# Antibody Substitutions at the Surface of a Bacterial Proteinase Inhibitor

The target was a proteinase inhibitor from Pectobacteriaceae, with this sequence: MKQLIIATLLSALSGGCMASSLRLPSAAELSGQWVLSGAEQHCDIRLNTDVLDGTTWKLAGDTACLQKLLPEAPVGWRPTPDGLTLTQADGSAVAFFSRNRDRYEHKLVDGSVRTLKKKA

The site consisted mainly of strands and loops, mixing nonpolar and charged side chains. The binder was an antibody Fv, made of heavy-chain and light-chain variable domains.

Its starting sequences were: VH: QVQLQQSGPRLVRPSQTLSLTCAISGDSITNEFLIWSWIRQSPSRGLEWLGRTSPAYPGGNDYAVSVKSRITVNPDTSRNQFTLQLNSVTPEDTALYYCARTDGIIPGSPFDYWGQGTLVTVSS VL: QSALTQPASVSGSPGQSITISCTGTSSDVELSGVISWYQQHPDKAPKVLLYDDTKRASGVSSRFSGSKSGNTASLTISGLQAEDQADYHCSSLTSPAARVFGGGTKLTVL

Predicted structure:
């Protein structure tokens, strides 16, 4: 089952744009191939639906690449209505990415952004 | 009009379980975009987020590291409420406890509605 | 100890502007995500003032404004009024923690 976020563009004469809101994506819909981007680096990751620990699923990716963009290389993930958390093996958070339409963003203290986006 | 109404005991003995309830009116706990949190406040630690439940995802609870081994936050959809259970309390768990709501669509997910607060004392 | 540092107190006179800072506490703690600000009067629950760093919550006066630069977020209250006397708390989503609050700032209006 696929859930889509449909953006509905209203006429300019009405003075606004409205995005049609569906429901939140399931963990299965979020699973698959993703790219973590930032600082001119791109890291391929896979969000799996295999359980790592309780409320967390397994994440696979190149450890060396991930360590360039994040404080630790994550091995797990979990969704919430407000975003995605990438985790260590014990479920502790490595980084929280806020949901923004089709991408997830993690802002660093210097204002730079890490972006997590699902591959087409 | 959204309101969060708290209830629960005001005195709990050390080693017992602290249990609080947050009843929701003007909103539904089954709303997939909403997230329900417990926060406490003490003079020594200020405001401290404890944990949250988001019924939209199975097992979609998050807990602060400091209490993760002792805390459970559960939704109760039949009563439109959610609960805090904190096991094995000590006097350091004495605090003013709040429940609070966030809307997961809003950037930063601020706590936009709060319960009235429940002062819980843990002592012999 | 809070991961976010706020001054314990600030004061100002009616009509003045004041600024309350909120800073990450070390190089190992990033001020990640977005900042929210809460006002808390005595014996009351906190009330959200700002979210997403700079956006005002519904019904909040334009006298309240926010900014963020480097590892520091700031709340500015212009045209200070007696009812602004309260505690002010910042909050952030931080890595690795899901949610943190600053230690709080008591504002006194002289």
């Amino acid at each position: 089952m696929k859930q889509l976020i449909i953006a509905t563009l209203l006429s300019a004469l009405s003075g606004g744009c409205m995005a049609s809101s569906l429901r939140l994506p399931s963990a299965a819909e979020l699973s698959g191939q993703w790219v973590l981007s930032g600082a001119e680096q791109h890291c391929d990751i896979r969000l799996n639906t295999d359980v790592l620990d309780g409320t967390t699923w397994k994440l696979a990716g190149d450890t060396a690449c991930l360590q360039k963009l994040l404080p630790e290389a994550p091995v797990g993930w979990r969704p919430t209505p407000d975003g995605l958390t990438l985790t260590q093996a014990d479920g502790s958070a490595v980084a929280f990415f806020s949901r923004n339409r089709d991408r997830y963003e993690h802002k660093l203290v210097d204002g730079s952004v890490r972006t997590l986006k699902k591959k087409a | 009009q959204v309101q969060l109404q708290q209830s629960g005991p005001r005195l709990v003995r050390p080693s017992q379980t602290l249990s609080l309830t947050c009843a929701i009116s003007g909103d539904s706990i089954t709303n997939e975009f909403l997230i329900w949190s417990w926060i406490r406040q003490s003079p020594s630690r200020g405001l401290e987020w404890l944990g949250r439940t988001s019924p939209a995802y199975p097992g979609g609870n998050d807990y602060a590291v400091s209490v993760k081994s002792r805390i459970t936050v559960n939704p109760d959809t039949s009563r439109n409420q959610f609960t805090l259970q904190l096991n094995s309390v000590t006097p350091e768990d004495t605090a003013l406890y709040y429940c609070a709501r966030t809307d997961g669509i809003i950037p930063g997910s601020p706590f936009d509605y709060w319960g009235q607060g429940t002062l819980v004392t843990v002592s012999s | 100890q809070s991961a976010l540092t706020q001054p314990a107190s600030v004061s100002g006179s009616p009509g003045q502007s004041i600024t309350i800072s909120c800073t990450g506490t070390s190089s190992d703690v990033e001020l990640s995500g977005v900042i929210s600000w809460y006002q808390q009067h005595p014996d009351k629950a906190p009330k959200v003032l700002l979210y997403d760093d700079t956006k005002r919550a519904s019904g909040v006066s334009s006298r309240f404004s926010g900014s963020k630069s480097g590892n520091t977020a700031s709340l500015t209250i212009s045209g200070l009024q007696a009812e602004d006397q309260a505690d002010y708390h910042c909050s952030s989503l931080t890595s690795p923690a899901a949610r943190v609050f600053g230690g709080g700032t008591k504002l006194t209006v002289l």

Residues are numbered sequentially along each chain, not by an antibody convention. All structures and outcomes here were computed, and none was measured in an experiment.

Initially, the heavy chain faced target Leu24 to Ser26 and Arg78 to Asp82, while the light chain met target Ala93, Val94, Phe96 and Val109. Each step altered the template, meaning the best design so far, and was compared with it.

## Step 1: heavy-chain Ile35Val

The heavy-chain Ile35Val variant was assessed first, and its predicted binding was weaker than the template's. In CDR-H1, isoleucine had rested against target Pro81 and Asp82. Valine, one carbon smaller, kept only Pro81, and the binder shifted, suggesting that the extra reach helped seat it. The template was retained.

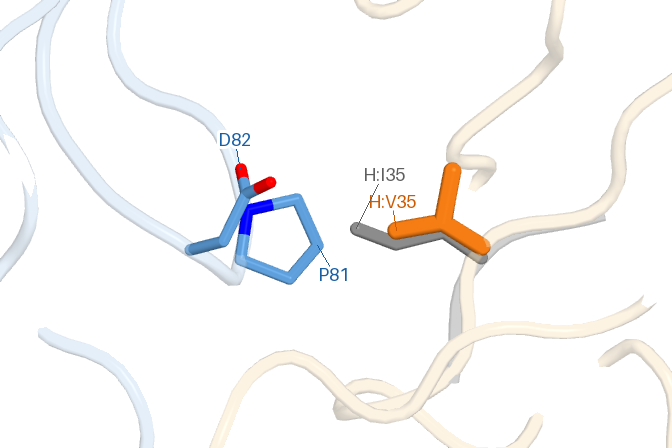
Heavy-chain Ile35Val beside target Pro81 and Asp82, with the old side chain gray, the new one orange and target residues blue. Dashes in these pictures mark polar contacts in a single prediction; a bond that most other predictions lack is treated as absent in the text.

## Step 2: light-chain Ser32Tyr

With light-chain Ser32Tyr, predicted engagement of the target persisted almost unchanged. This CDR-L1 serine had grazed target Lys107, whereas tyrosine lay against Ser98, His106 and Lys107 and hydrogen-bonded to Ser98. The added contacts brought no clear benefit, and the substitution was not kept.

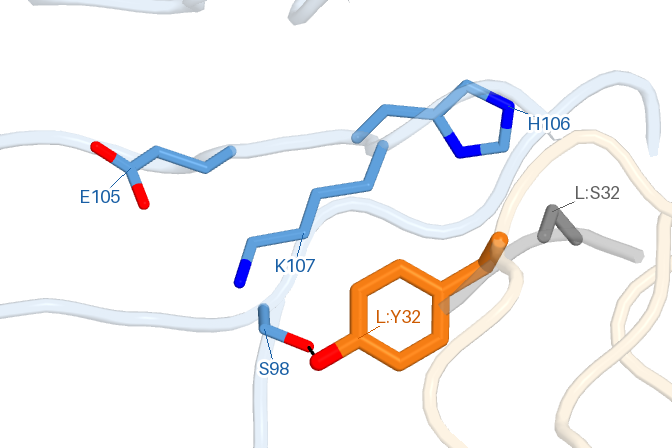
Light-chain Ser32Tyr with target Ser98, Glu105, His106 and Lys107.

## Step 3: light-chain Leu93Ile

Swapping in light-chain Leu93Ile left a binder predicted to be about equally good. Both isomers leaned on target Phe96 from CDR-L3, so the aromatic ring apparently accepted either branching pattern. Leucine stayed in the template.

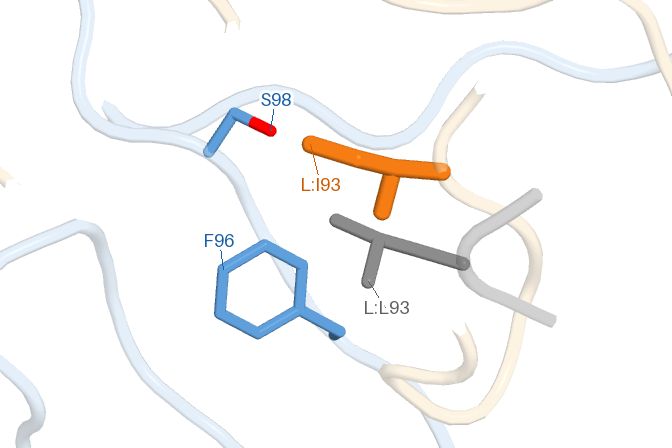
Light-chain Leu93Ile near target Phe96 and Ser98.

## Step 4: light-chain Gly33Leu

For light-chain Gly33Leu, the computed strength of binding held roughly steady. The CDR-L1 glycine had only brushed target Lys107. Leucine made a nonpolar contact with target Val109 instead, and light-chain Glu30 reached target Pro71. These contacts offered no evident advantage, and glycine remained.

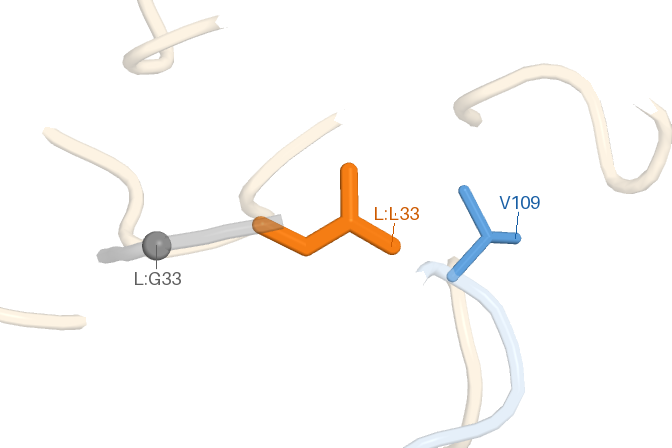
Light-chain Gly33Leu near target Val109, with the old binder superimposed on the new arrangement.

## Step 5: heavy-chain Ser54Tyr + light-chain Ser95Leu

Heavy-chain Ser54Tyr + light-chain Ser95Leu gave a gain in predicted affinity. In CDR-H2, serine had touched target Pro81, while the broader tyrosine covered Thr80 too. In CDR-L3, leucine traded serine's hydrogen bond to the backbone of target Val94 for contact with Ala95, and the binder repositioned.

Better surface coverage plausibly outweighed the lost hydrogen bond, although neither substitution could be credited separately. Both entered the template.

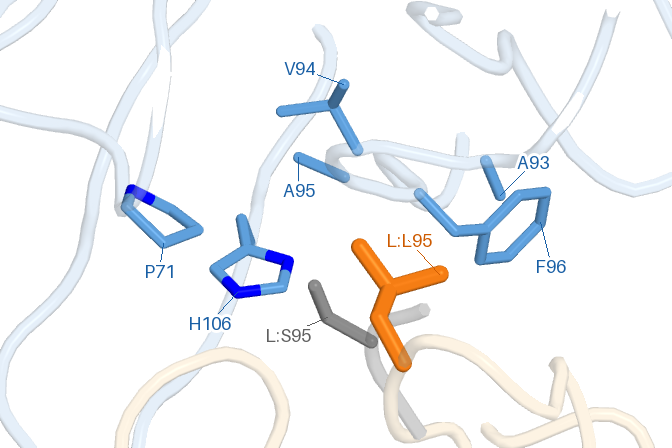
Light-chain Ser95Leu among target Pro71, Ala93 to Phe96, and His106.

## Step 6: heavy-chain Gly104Met

When heavy-chain Gly104Met was assessed, its modelled binding was far weaker than the template's. The CDR-H3 glycine had skimmed target Pro81, Asp82 and Arg99. Methionine pressed against target Leu24, Pro81 and Asp82, but the binder moved and heavy-chain Glu32 lost contact with Leu24. A side chain here probably crowded the interface, and glycine was kept.

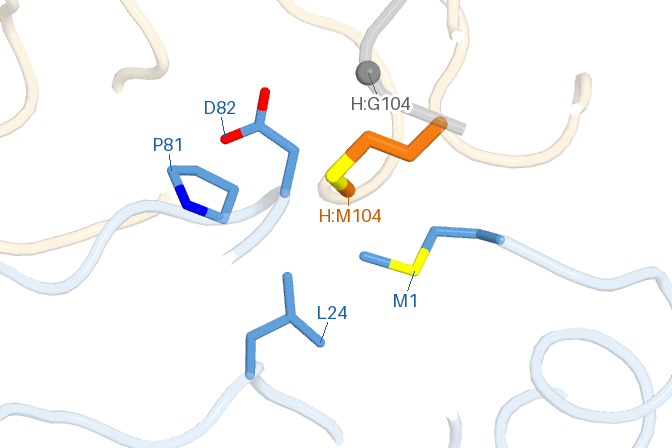
Heavy-chain Gly104Met with target Met1, Leu24, Pro81 and Asp82.

## Step 7: heavy-chain Gly59Ser

With heavy-chain Gly59Ser, predicted engagement waned. Both residues made only glancing contact with target Thr55 from CDR-H2, while the binder shifted and heavy-chain Tyr57 settled against target Pro25. These contacts did not explain the loss, though the loop may have depended on glycine's backbone freedom. The template stood.

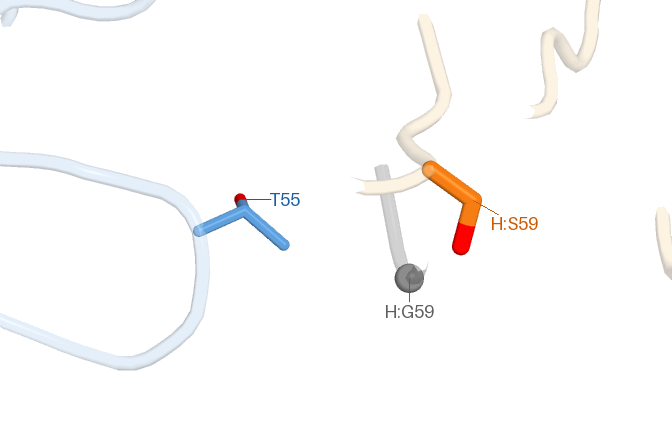
Heavy-chain Gly59Ser beside target Thr55.

## Step 8: heavy-chain Tyr57Met

Introducing heavy-chain Tyr57Met left a binder predicted to be weaker. The CDR-H2 tyrosine had spanned target Leu24, Pro79, Thr80 and Pro81 and hydrogen-bonded to the backbone of Pro25. Methionine retained only Pro79 as the binder moved. Lacking the ring and hydroxyl, it apparently could not bridge these two target segments. Tyrosine stayed.

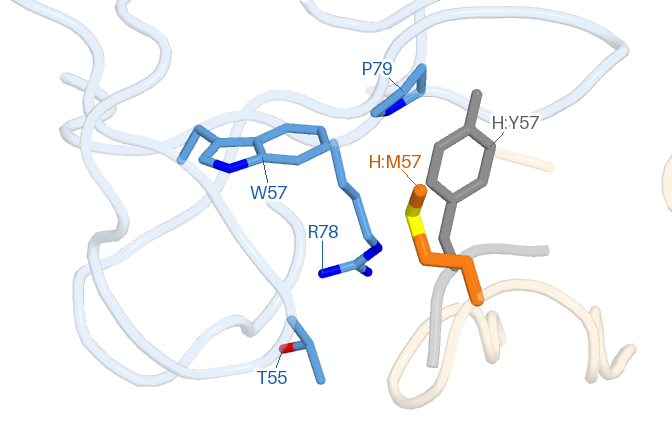
Heavy-chain Tyr57Met with target Thr55, Trp57, Arg78 and Pro79, the old binder overlaid on the new arrangement.

## Step 9: heavy-chain Tyr54Ala

For heavy-chain Tyr54Ala, the computed strength of binding shrank. Alanine kept tyrosine's contact with target Pro81 but lost Thr80, and the binder shifted. This single substitution supported a contribution from the large aromatic side chain, which was retained, without revealing how much light-chain Leu95 had added in step 5.

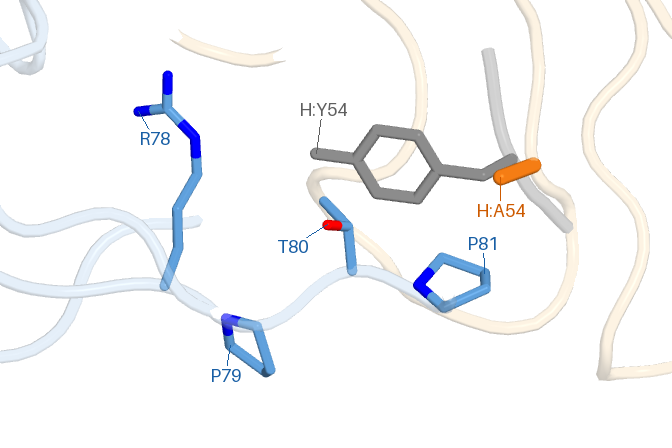
Heavy-chain Tyr54Ala facing target Arg78 to Pro81.

## Step 10: heavy-chain Ile35His + Pro58Leu

Heavy-chain Ile35His + Pro58Leu brought a large loss in predicted affinity. Isoleucine had contacted target Pro81 and Asp82, and the CDR-H2 proline had grazed target Thr55. The variant could not be placed reliably, so its contacts were unknown. A polar ring replacing isoleucine, or a loop freed from proline's constraint, might have been responsible. Neither was kept.

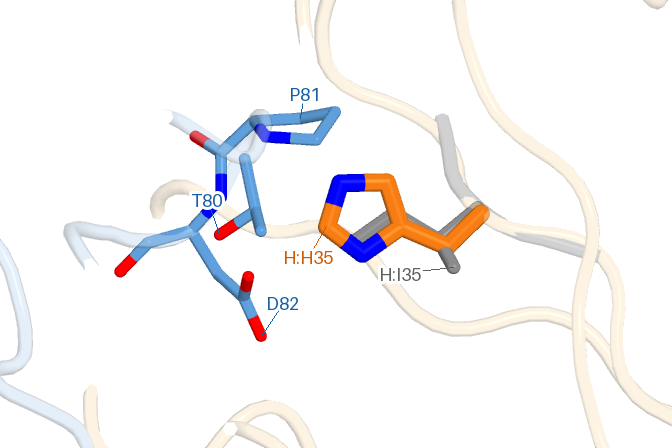
Heavy-chain Ile35His near target Thr80, Pro81 and Asp82, with the variant overlaid on the template's position.

## Step 11: heavy-chain Gly104Arg + light-chain Leu93Lys

Next assessed was heavy-chain Gly104Arg + light-chain Leu93Lys, and its predicted binding was far weaker than the template's. The glycine had lightly touched target Pro81, Asp82 and Arg99, and the leucine by now only brushed target Phe96 and Ser98. No dependable arrangement emerged for the variant. Crowding by arginine would fit step 6, but placing a charged lysine near Phe96 could also have cost. Both were discarded.

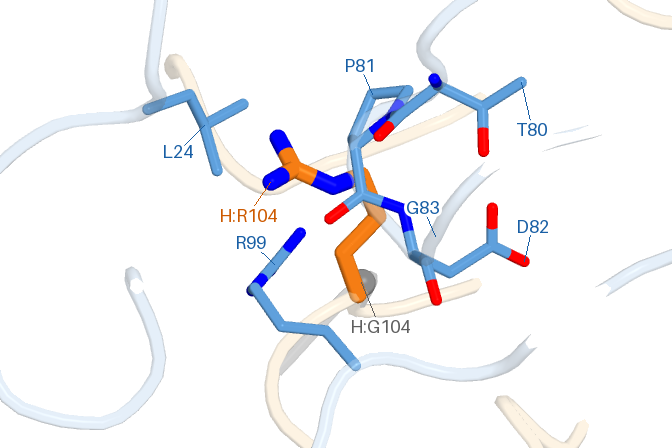
Heavy-chain Gly104Arg near target Leu24, Pro81, Asp82 and Arg99, with the variant superimposed on the template.

## Step 12: heavy-chain Tyr57Ile + Gly104Asp

With heavy-chain Tyr57Ile + Gly104Asp, predicted engagement fell steeply. The modelled complex was too uncertain to assign contacts. Isoleucine lacked the hydroxyl available to tyrosine for bonding to target Pro25, while aspartate added bulk and negative charge where glycine had approached target Asp82. Either could have hurt, and the template was unchanged.

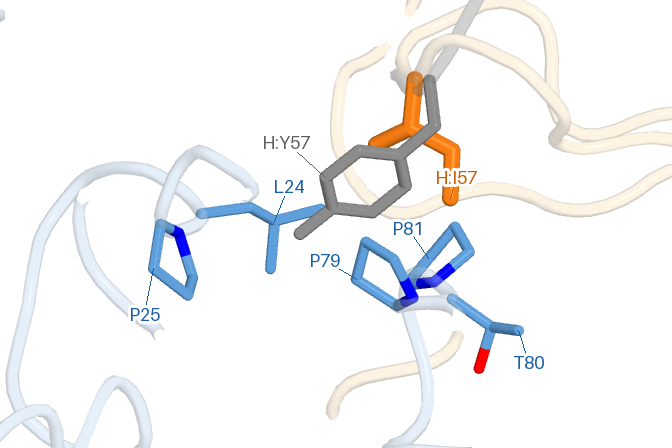
Heavy-chain Tyr57Ile near target Leu24, Pro25 and Pro79 to Pro81, with the variant set in the template's position.

## Step 13: heavy-chain Ile105Arg

Swapping in heavy-chain Ile105Arg produced a binder predicted to be stronger. This CDR-H3 position made little contact in either form: isoleucine grazed target Arg99, and arginine grazed target Leu13. However, the binder resettled, and light-chain Leu95 gained contact with target Pro71 and a backbone-to-backbone hydrogen bond with target Phe96. The benefit therefore seemed indirect, and this variant became the template.

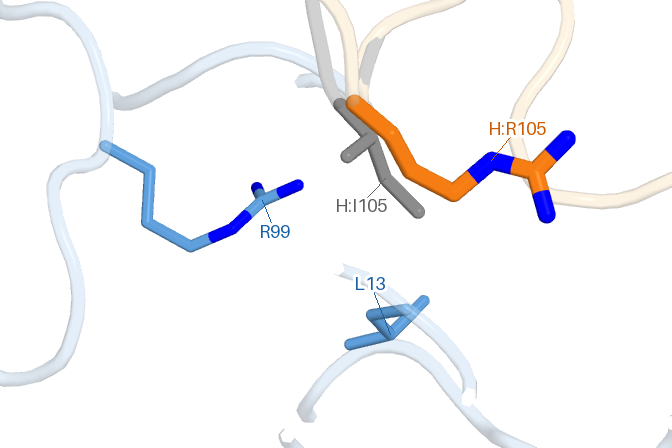
Heavy-chain Ile105Arg with target Leu13 and Arg99.

## Step 14: heavy-chain Arg52Asn + light-chain Pro96Asn

For heavy-chain Arg52Asn + light-chain Pro96Asn, computed binding strength stayed about level. In CDR-H2, asparagine gave up arginine's salt bridge to target Asp82 and found no lasting partner. In CDR-L3, asparagine met target Ala93 as proline had.

Target Arg78 lost hydrogen bonds with heavy-chain Tyr54 and the Asn61 backbone, but bonded to the backbone of heavy-chain Gly60. The salt bridge thus appeared dispensable, at least in this pairing. Neither substitution was carried forward.

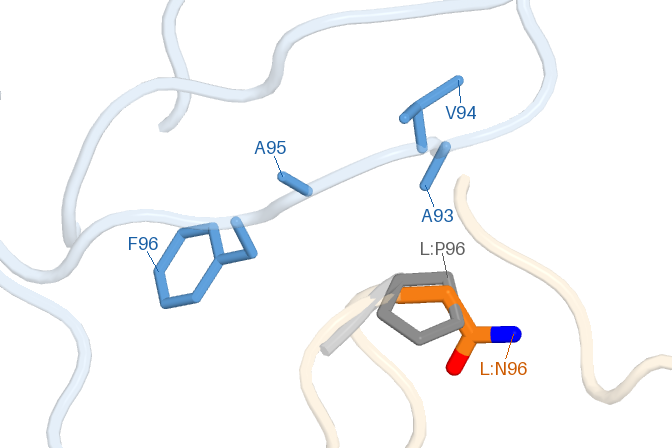
Light-chain Pro96Asn alongside target Ala93 to Phe96.

## Step 15: heavy-chain Glu32Phe + Tyr54Ile

Heavy-chain Glu32Phe + Tyr54Ile led to a large loss in predicted affinity. The CDR-H1 glutamate had lain against target Arg23 and Leu24 and hydrogen-bonded to the Leu24 backbone, whereas phenylalanine scarcely reached Leu24 and Pro81. Isoleucine preserved tyrosine's contacts with target Thr80 and Pro81, but not its hydrogen bond to Arg78.

The binder shifted, breaking hydrogen bonds from heavy-chain Ser109 to target Asp82 and from light-chain Gly33 to target Lys107. Light-chain Leu95 also left target Pro71. Removing polar anchors may have unsettled both chains, though the individual effects were not separated. The template was retained.

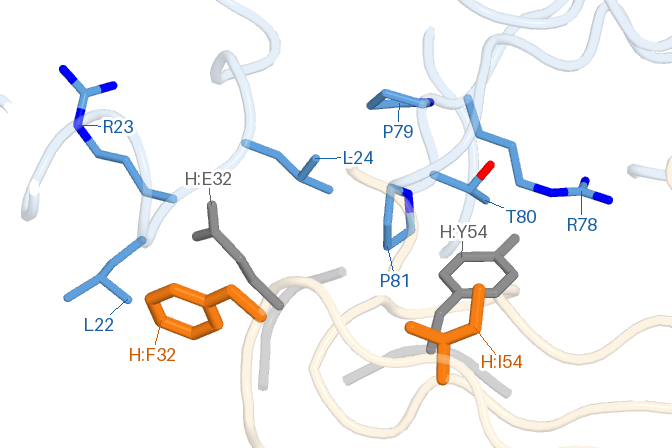
Heavy-chain Glu32Phe + Tyr54Ile with target Leu22 to Leu24 and Arg78 to Pro81.

## The final design

The best design was that of step 13, carrying heavy-chain Ser54Tyr + Ile105Arg and light-chain Ser95Leu. Its predicted binding was far better than the starting design's, and its interface was modelled with confidence.

Its sequences were: VH: QVQLQQSGPRLVRPSQTLSLTCAISGDSITNEFLIWSWIRQSPSRGLEWLGRTYPAYPGGNDYAVSVKSRITVNPDTSRNQFTLQLNSVTPEDTALYYCARTDGRIPGSPFDYWGQGTLVTVSS VL: QSALTQPASVSGSPGQSITISCTGTSSDVELSGVISWYQQHPDKAPKVLLYDDTKRASGVSSRFSGSKSGNTASLTISGLQAEDQADYHCSSLTLPAARVFGGGTKLTVL

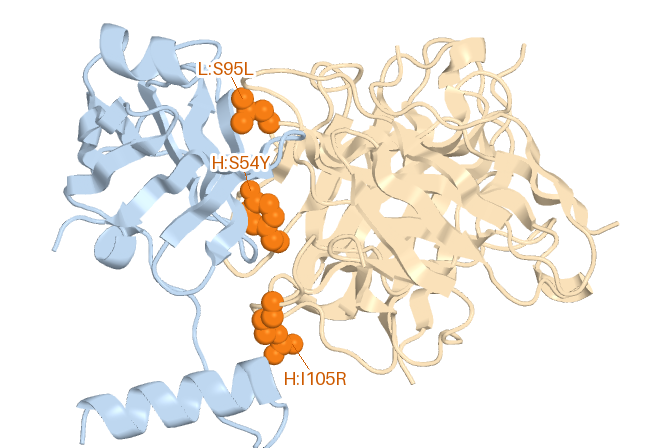
The whole final complex, with the target pale blue, the binder pale orange and side chains differing from the start as orange spheres.

## What the predictions favored

Around target Leu24 and Arg78 to Asp82, the predictions favored tyrosines at heavy-chain 54 and 57, combining broad rings with hydrogen bonding. They preferred isoleucine to the shorter valine at heavy-chain 35, and glycine at heavy-chain 59 and especially 104. Heavy-chain Arg105 apparently helped through positioning, while support for a hydrogen-bonding glutamate at heavy-chain 32 came only from a paired substitution.

Around target Ala95 and Phe96, aliphatic side chains seemed suitable: leucine or isoleucine at light-chain 93, and leucine at light-chain 95, although that substitution was never tested alone. Enlarging light-chain 32 or 33 added contacts without a predicted gain.

The predictions chiefly argued against adding bulk at heavy-chain 104, replacing either of those tyrosines with a nonaromatic residue, or trimming the side chains that covered the target's Thr80 to Asp82 loop.